Nanobody trials against 2-aminomuconate deaminase from Pseudomonas

The target is 2-aminomuconate deaminase from Pseudomonas, an enzyme in the bacterial breakdown of aromatic compounds; the chain used may be one domain of it. The binder is a nanobody of 120 residues. The structures and the effects on binding described here all come from a structure prediction model and its scoring of the interface; nothing was measured. Each trial changed the best design so far, and its substitutions were kept only if predicted binding improved. Residues are numbered sequentially along each chain, not by an antibody scheme.

Target sequence: MKNDPIQRCFSAAKWEKAGGYCRALRAGNIIVTSGTVAFDEDGNPYAPNDVYLQTRRCLEIIEAALQQLGTDRTRIIATRMYTTNVNWWPEIAKAHKAFFDGCEPTTMLLGVCALIGPEYLVEIEAQAQAATP

Starting nanobody: QVKLQQSGGGLVQPGGSLRLSCAASESISSFDRAGWYRQAPGNQRELVATILDDDITSYADSVKGRFTISRDNAKNTVYLQMNNLEPGDTAVYYCNLIEHRKYGPDKIYWGQGTQVTVSS

Predicted complex (target, then binder):
């Protein structure tokens, strides 16, 4: 039985250290991400009133983490998206489509009462399957 | 590189109307989204209205029913029709276009800003 090492990557978000979690984790060829909200390079809220830009930013943060772990958006098999207002679905879906055109994952969009801060309009988690070496 | 040239602002009395224009140096029909933001002194820039490439629109609650975003692909221009203006609408208004990029971050182009002043 092969030993499948665990690899982790971290981002600029300070709460990863405070909360004891990573941005993404690779176990063999399976990669999962933590729930990701839109933060800028300094870890501050990005585009607080713009769910399209936040959706794109969440996905960009996720892809940057996948790239540190040896893959990219083409290997994402599922996204799960959580929003504080499901009526924003056209903006969220457009951003998701633009990001995944040609490599569409499975997906889900749910409404939730709140995210970790009022500035955050959407949170995304993803799962990827990297190619076998 | 896309350049955005804004026009149409100015001084208006409460209850009045203005139409903002945002002309792009290239075709706008291929961009994912056009939008209008505004920023009053001392405040963060806030999203006012958006229009997607399939013409679905969205508005901030504070402007619903009073503002209308539209575009004319033949003129490469995005518009914001602002009716029943209130003093609280006083701000610098910025248009933007979002270019889809298959790889890397989306590219966002901003107009130079147009002052709208609603005086009592």
């Amino acid at each position: 039985m092969k030993n499948d090492p665990i690899q982790r990557c971290f981002s600029a978000a300070k709460w990863e250290k405070a909360g004891g979690y990573c941005r993404a984790l690779r176990a063999g060829n399976i990669i999962v991400t933590s729930g990701t909200v839109a933060f800028d390079e300094d870890g501050n809220p990005y585009a607080p009133n713009d769910v399209y830009l936040q959706t794109r930013r969440c996905l960009e943060i996720i892809e940057a983490a996948l790239q540190q772990l040896g893959t990219d958006r083409t290997r994402i098999i599922a996204t799960r998206m959580y929003t504080t207002n499901v009526n924003w679905w056209p903006e969220i879906a457009k951003a998701h489509k633009a990001f995944f055109d040609g490599c569409e994952p499975t997906t889900m969009l749910l409404g939730v009462c709140a995210l970790i801060g009022p500035e955050y309009l959407v949170e995304i988690e993803a799962q990827a399957q990297a190619a076998t070496p | 590189q896309v350049k955005l040239q804004q026009s149409g602002g100015g001084l208006v009395q409460p209850g009045g109307s203005l139409r903002l224009s945002c002309a792009a140096s290239e075709s706008i029909s291929s961009f994912d989204r056009a939008g209008w933001y505004r920023q009053a002194p001392g405040n963060q820039r806030e999203l006012v209205a958006t229009i997607l490439d399939d013409d679905i629109t969205s508005y901030a609650d504070s402007v619903k029913g009073r503002f209308t975003i539209s575009r004319d692909n033949a003129k490469n221009t995005v518009y914001l029709q602002m009716n029943n203006l209130e003093p609280g609408d006083t701000a610098v208004y910025y248009c933007n276009l979002i270019e889809h990029r298959k790889y890397g971050p989306d590219k966002i182009y901003w107009g130079q800003g147009t002052q709208v002043t609603v005086s009592s």

In the starting model, the nanobody sat on target helix residues from Y52 to K94 and on loops around D50 and D101. In CDR1, D32 hydrogen-bonded to target Y52, while R33 formed salt bridges with D50 and E91 and packed on Y52. In CDR2, T50 hydrogen-bonded to E91, L52 lay against P90 and K94, D53 paired with K94, and I56 touched P90. In CDR3, I98 packed on Y52 and L53, H100 reached the backbone of A98, D106 formed a salt bridge with R56 but lay close to the like-charged E60, and I108 met L53. Framework residues Y37 and L47 covered D50.

Trial 1 was I98F, in CDR3. The isoleucine packed on target Y52 and L53. Versus the best design so far, the I98F variant is probably the weaker binder, by a wide margin, so I98 stayed. The model gave no reliable placement for F98. The flat ring is bulkier than isoleucine and may not have fitted against Y52 and L53.

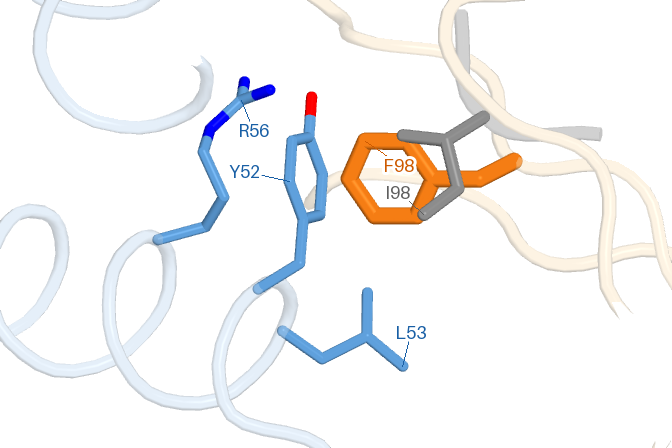
Close-up of I98F near target residues Y52, L53 and R56 (blue), with the old side chain in gray and the new one in orange. Only one of the repeated predictions is pictured each time, with dashes for its possible hydrogen bonds; the discussion ignores those that don't recur across predictions.

Trial 2 was D32S+R33F+R101E. D32 hydrogen-bonded to Y52, R33 held D50 and E91, and R101, in CDR3, made only marginal contact with R56. Given these three substitutions, the variant was expected to fall far short of the best design so far in binding the target, and none was kept. The new side chains had no dependable placement. Phenylalanine cannot replace the positive charge of R33 opposite two acids, which may have contributed, but the trial does not separate the three changes.

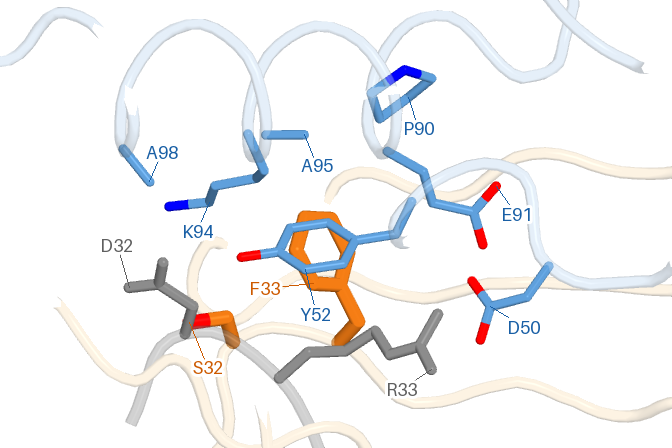
Close-up of R33F and D32S, with target residues D50, Y52, P90, E91, K94, A95 and A98.

Trial 3 was T50V+L52M+D106N. T50 hydrogen-bonded to E91, L52 packed on P90 and K94, and D106 paired with R56. Scored T50V+L52M+D106N, the predicted verdict was a loss, and the best design so far was unchanged. No new contacts could be read with confidence. Valine has no hydroxyl with which to keep the bond to E91, a possible factor, though the three effects cannot be told apart.

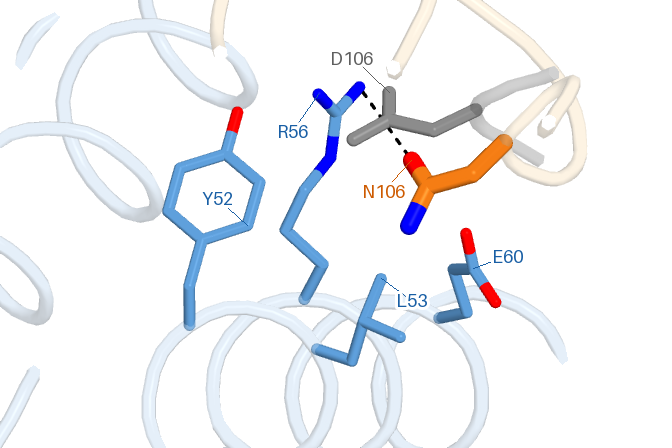
Close-up of D106N, with target residues Y52, L53, R56 and E60.

Trial 4 was D32I+E99R+R101D. D32 hydrogen-bonded to Y52, E99 had no steady contact with the target, and R101 only grazed R56. Following D32I+E99R+R101D, predicted binding to the target was greatly enhanced, and all three were carried forward. I32 now packed on Y52 and K94, R99 still touched nothing steadily, and D101 stayed at the edge of R56. Elsewhere, D54 gained a salt bridge with K94, and the backbone of G104 a hydrogen bond to R56. One likely help is that D101 puts a negative charge near R56 where there had been a positive one, but the credit cannot be divided.

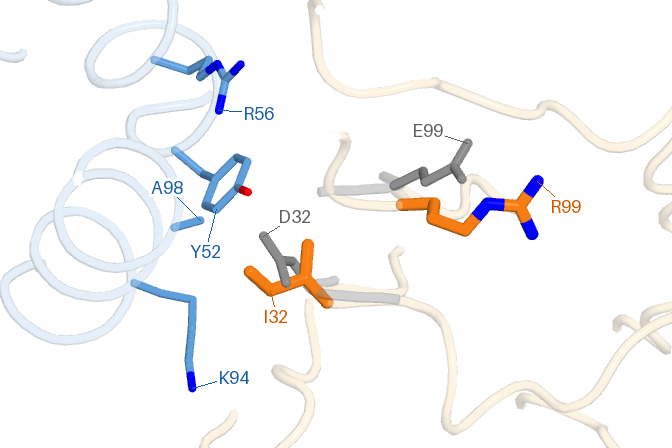
Close-up of D32I and E99R, with target residues Y52, R56, K94 and A98.

Trial 5 was R33A, a single substitution in CDR1. R33 made salt bridges with D50 and E91 and packed on Y52. For mutant R33A, predicted target binding was strongly diminished, and R33 was retained. The model did not settle on a trustworthy pose. Alanine is short and uncharged, so it probably left both acids without their partner.

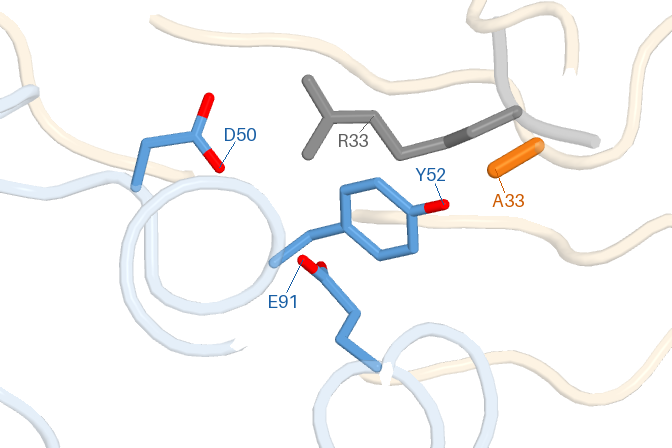
Close-up of R33A, with target residues D50, Y52 and E91.

Trial 6 was L52I+I56V+D106F. L52 packed on P90, E91 and K94, I56 on P90, and D106 both hydrogen-bonded to Y52 and paired with R56. The binding call for L52I+I56V+D106F against the target was a predicted loss, and the best design so far stood. I52 packed on Y52, E91 and K94, V56 on P90 and K94, and F106 on L53, R56 and E60. D55 gained a salt bridge with K94, but D54 lost its own, I32 left K94, and R33 lost its salt bridge with E91. That last loss may explain much of the result, whichever substitution caused it.

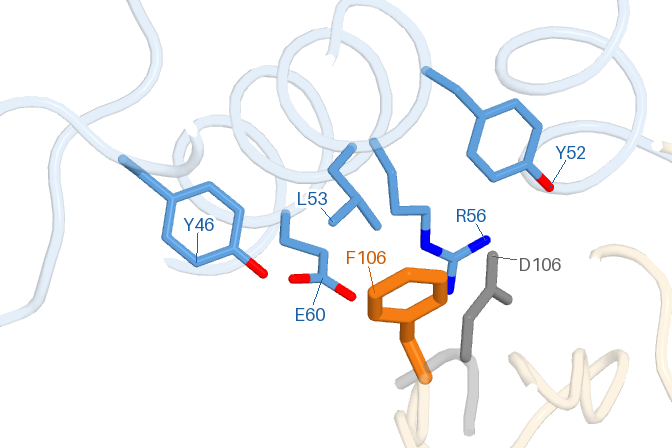
Close-up of D106F, with target residues Y46, Y52, L53, R56 and E60.

Trial 7 was D54Y, alone, in CDR2. D54 formed a salt bridge with K94. Versus the best design so far, the D54Y variant is probably a much weaker binder, and D54 was kept. No position for Y54 was predicted with confidence. Tyrosine carries no negative charge to offer K94, which is the likeliest cause.

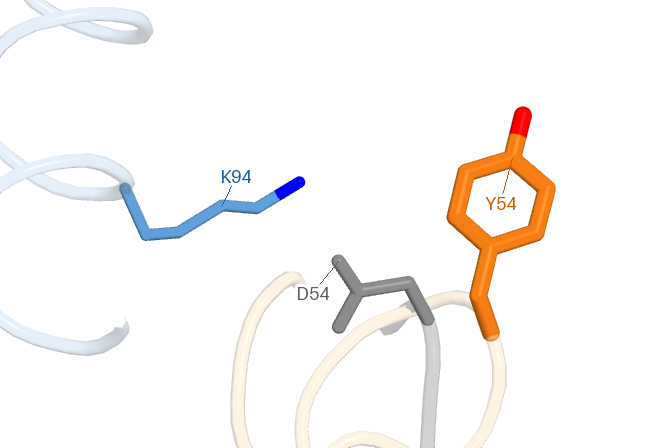
Close-up of D54Y, with target residue K94.

Trial 8 was A34L+H100S+D106L. A34 had no steady contact, H100 packed on A98 and hydrogen-bonded to its backbone, and D106 bonded to Y52 and paired with R56. Given A34L+H100S+D106L, the variant was expected to surpass the best design so far in binding the target, and it took that place. S100 now hydrogen-bonded to R56, L106 packed on R56, and L34 still had no steady contact. The contacts alone don't explain why giving up a salt bridge paid off. Perhaps an uncharged leucine is less costly to bury, but the three changes came together.

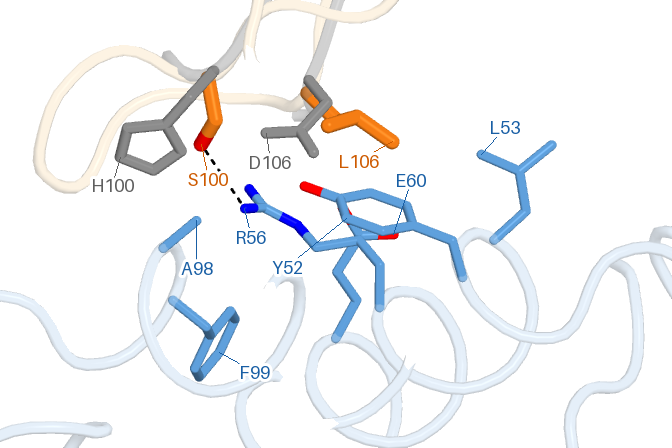
Close-up of D106L and H100S, with target residues Y52, L53, R56, E60, A98 and F99.

Trial 9 was T50N+K102F+G104Q. T50 hydrogen-bonded to E91, K102 was at the fringe of D101, and the backbone of G104 hydrogen-bonded to R56. Scored T50N+K102F+G104Q, the predicted verdict was a loss, and nothing was carried forward. N50 and the backbone of Q104 kept those hydrogen bonds, and F102 packed on D101 and G102. In the framework, Q44 packed on P48, and the backbone of L47 bonded to P48 and N49. R33, however, lost its packing on Y52 and its salt bridge with E91, which probably outweighed the gains.

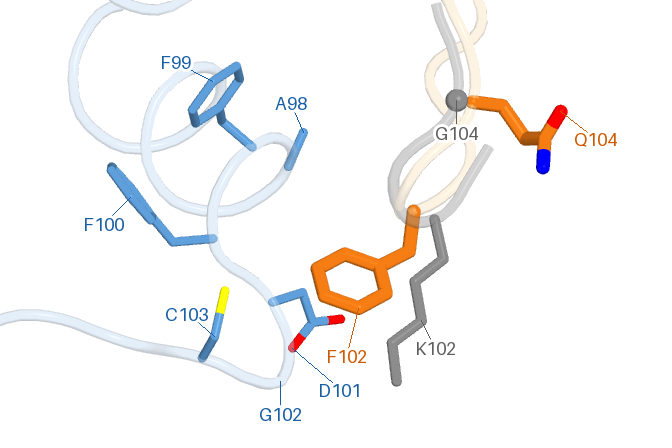
Close-up of K102F and G104Q, with target residues A98, F99, F100, D101, G102 and C103.

Trial 10 was L52M+S58T+L106K. L52 packed on P90, E91 and K94, S58 lay at the margin of E91, and L106 packed on R56. Following L52M+S58T+L106K, predicted binding to the target was greatly reduced, and the best design so far remained. The new contacts were too uncertain to describe. Lysine at 106 would bring a positive charge towards R56, a plausible source of repulsion, though the other two substitutions may share the blame.

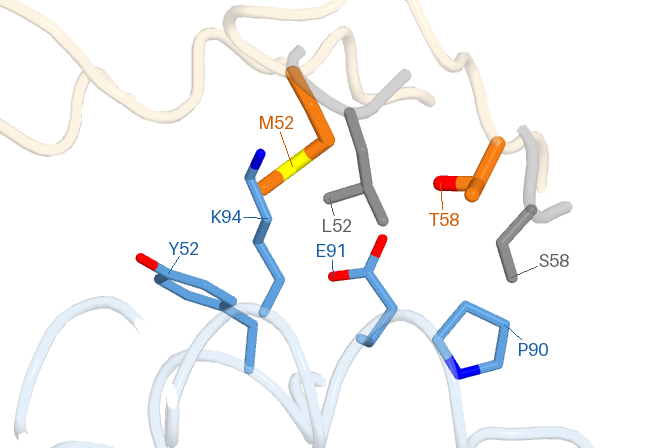
Close-up of L52M and S58T, with target residues Y52, P90, E91 and K94.

Trial 11 was I32M+D54T+I108G. I32 packed on K94, D54 formed a salt bridge with K94, and I108 packed on L53. For mutant I32M+D54T+I108G, predicted target binding was severely diminished, and all three residues stayed as they were. The pose was not reliable enough to show replacements for those contacts. Threonine cannot supply the charge K94 had been paired with, and this fits the result of D54Y, but the trial isolates none of the three.

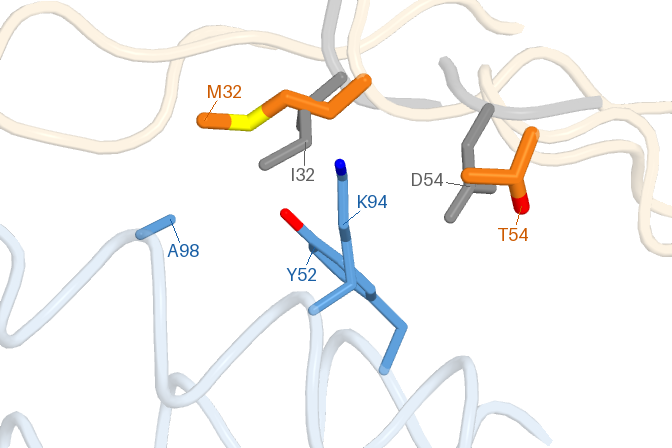
Close-up of I32M and D54T, with target residues Y52, K94 and A98.

Trial 12 was I98L, alone. I98 packed on Y52 and L53. The binding call for I98L against the target was a predicted gain, and L98 was carried forward. L98 touched the same two residues, and nearby L106 now packed on Y52 as well. Leucine is as large and apolar as isoleucine but branched differently, which may suit this contact better.

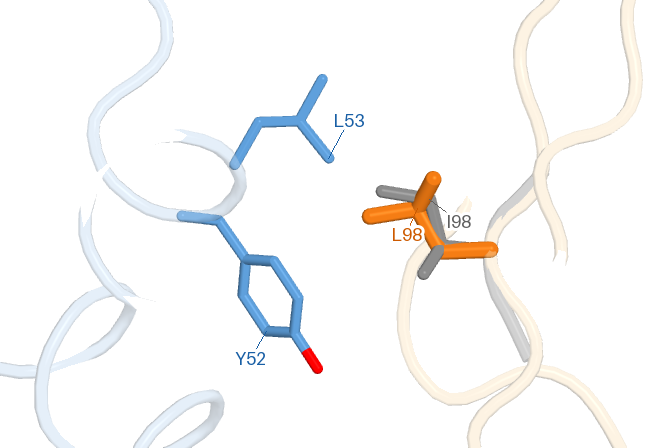
Close-up of I98L, with target residues Y52 and L53.

Trial 13 was D54F+L98F+P105G. D54 paired with K94, L98 packed on Y52 and L53, and P105 made slight contact with R56. Versus the best design so far, the D54F+L98F+P105G variant is probably far the weaker binder, and it was dropped. The model offered no firm new contacts. The loss of charge at 54 fits the earlier D54Y result, just as the ring at 98 fits I98F, but their shares here are unknown.

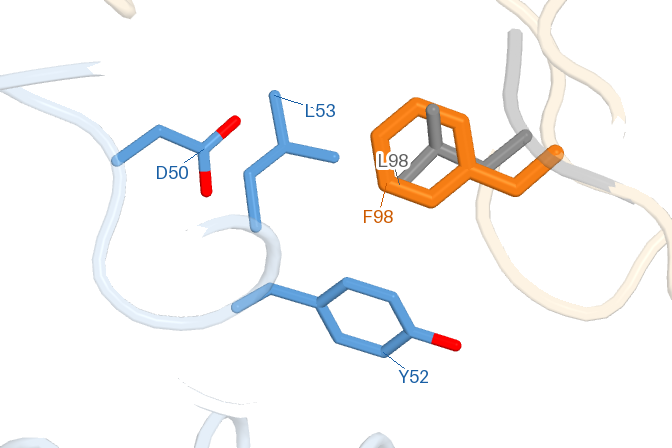
Close-up of L98F, with target residues D50, Y52 and L53.

Trial 14 was I32Y+L52F+P105K. I32 packed on K94, L52 on P90, E91 and K94, and P105 brushed R56. Given I32Y+L52F+P105K, the variant was expected to fall far short of the best design so far in binding the target, and it was not adopted. Y32 packed on A98, F52 on Y52, E91 and K94, and K105 only skirted R56 and E60. The backbones of G104 and L106 gained hydrogen bonds to R73 and E60. Against that, R33 and T50 lost their bonds to E91, and D53 its salt bridge with K94. Losing these polar pairings is the likely reason, though no one substitution can be blamed.

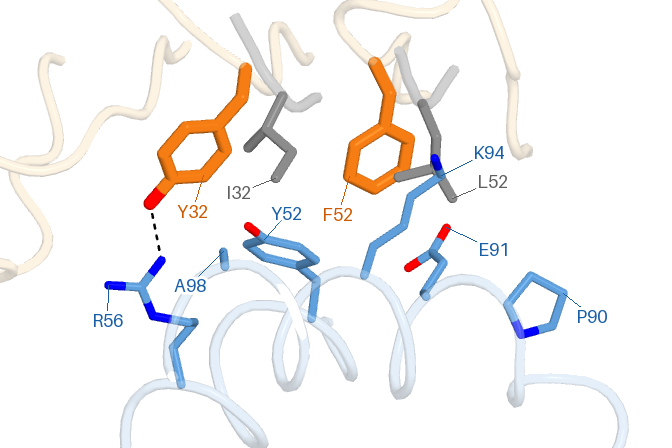
Close-up of L52F and I32Y, with target residues Y52, R56, P90, E91, K94 and A98.

Trial 15 was L106D, alone. L106 packed on Y52 and R56. Scored L106D, the predicted verdict was a loss, and L106 stayed. D106 packed on R56 and regained a salt bridge with it, and I108 packed on L53, but contact with Y52 was gone. S100 lost its hydrogen bond to R56, and Y103 its packing on C103. Charged aspartate probably could not replace leucine's apolar contact with Y52.

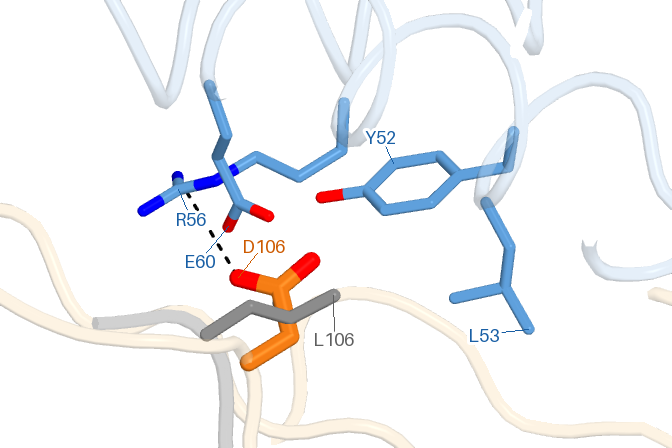
Close-up of L106D, with target residues Y52, L53, R56 and E60.

Trial 16 was I56F, alone, in CDR2. I56 packed on P90. Following I56F, predicted binding to the target was essentially unaltered, and I56 was kept. F56 packed on P90 too. Both side chains are apolar, which probably is what this contact needs.

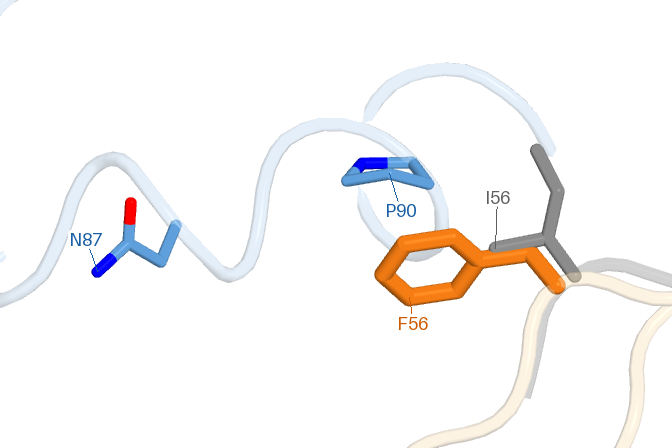
Close-up of I56F, with target residues N87 and P90.

Trial 17 was I32V, alone. I32 packed on K94. For mutant I32V, predicted target binding was about preserved, and I32 stayed. V32 packed on Y52 instead, L52 also reached Y52, and D54 packed on K94, while L106 lost its contact with Y52. The two side chains are similar in shape and both apolar, so the small exchange of contacts probably balanced out.

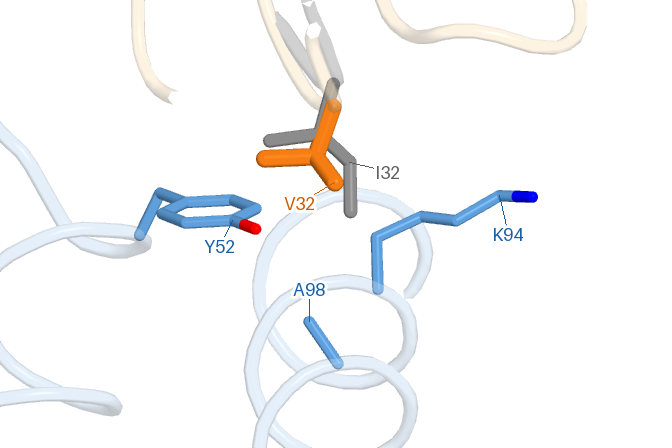
Close-up of I32V, with target residues Y52, K94 and A98.

The overall best was therefore the design reached with I98L. It carries D32I+A34L+I98L+E99R+H100S+R101D+D106L and is predicted to bind far better than the starting nanobody.

Final nanobody: QVKLQQSGGGLVQPGGSLRLSCAASESISSFIRLGWYRQAPGNQRELVATILDDDITSYADSVKGRFTISRDNAKNTVYLQMNNLEPGDTAVYYCNLLRSDKYGPLKIYWGQGTQVTVSS

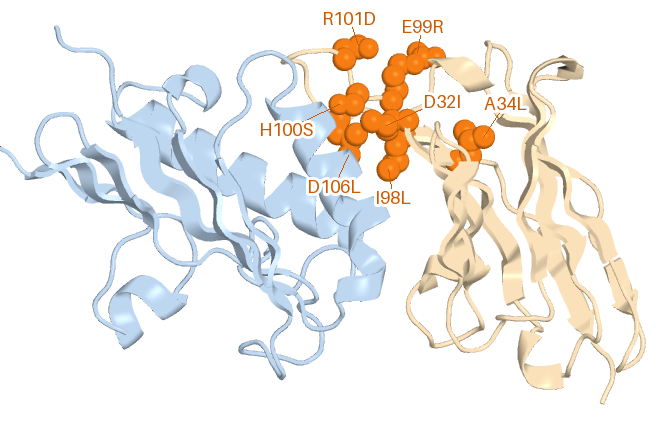
The whole final complex, with the target in pale blue, the binder in pale orange, and the side chains that differ from the start as orange spheres.

For this target, the predictions favor a binder built around a few charged pairs with apolar contacts between them. The clearest need is an arginine at 33, facing target D50 and E91; alanine there cost a great deal. Position 54 wants an acid for K94, since tyrosine alone was very costly, and D53 faces the same lysine. T50 supplies a hydrogen bond to E91, but asparagine and valine were tried only in losing combinations.

The apolar positions differ in how much they tolerate. Position 98, against Y52 and L53, favors leucine over isoleucine, and phenylalanine is best avoided. Position 106, by Y52 and R56, favors leucine over aspartate, even though aspartate can pair with R56; lysine and phenylalanine there appeared only in losing combinations. Position 32 accepts isoleucine or valine, and position 56 isoleucine or phenylalanine, against P90. At 52, leucine remains the safe choice, because methionine, isoleucine and phenylalanine all came in losing sets, though never alone. S100 and D101 near R56 belong to improved combinations, so their own worth is likely but unproven. Above all, the predictions advise against changes that disturb R33's hold on E91, even when they add contacts elsewhere.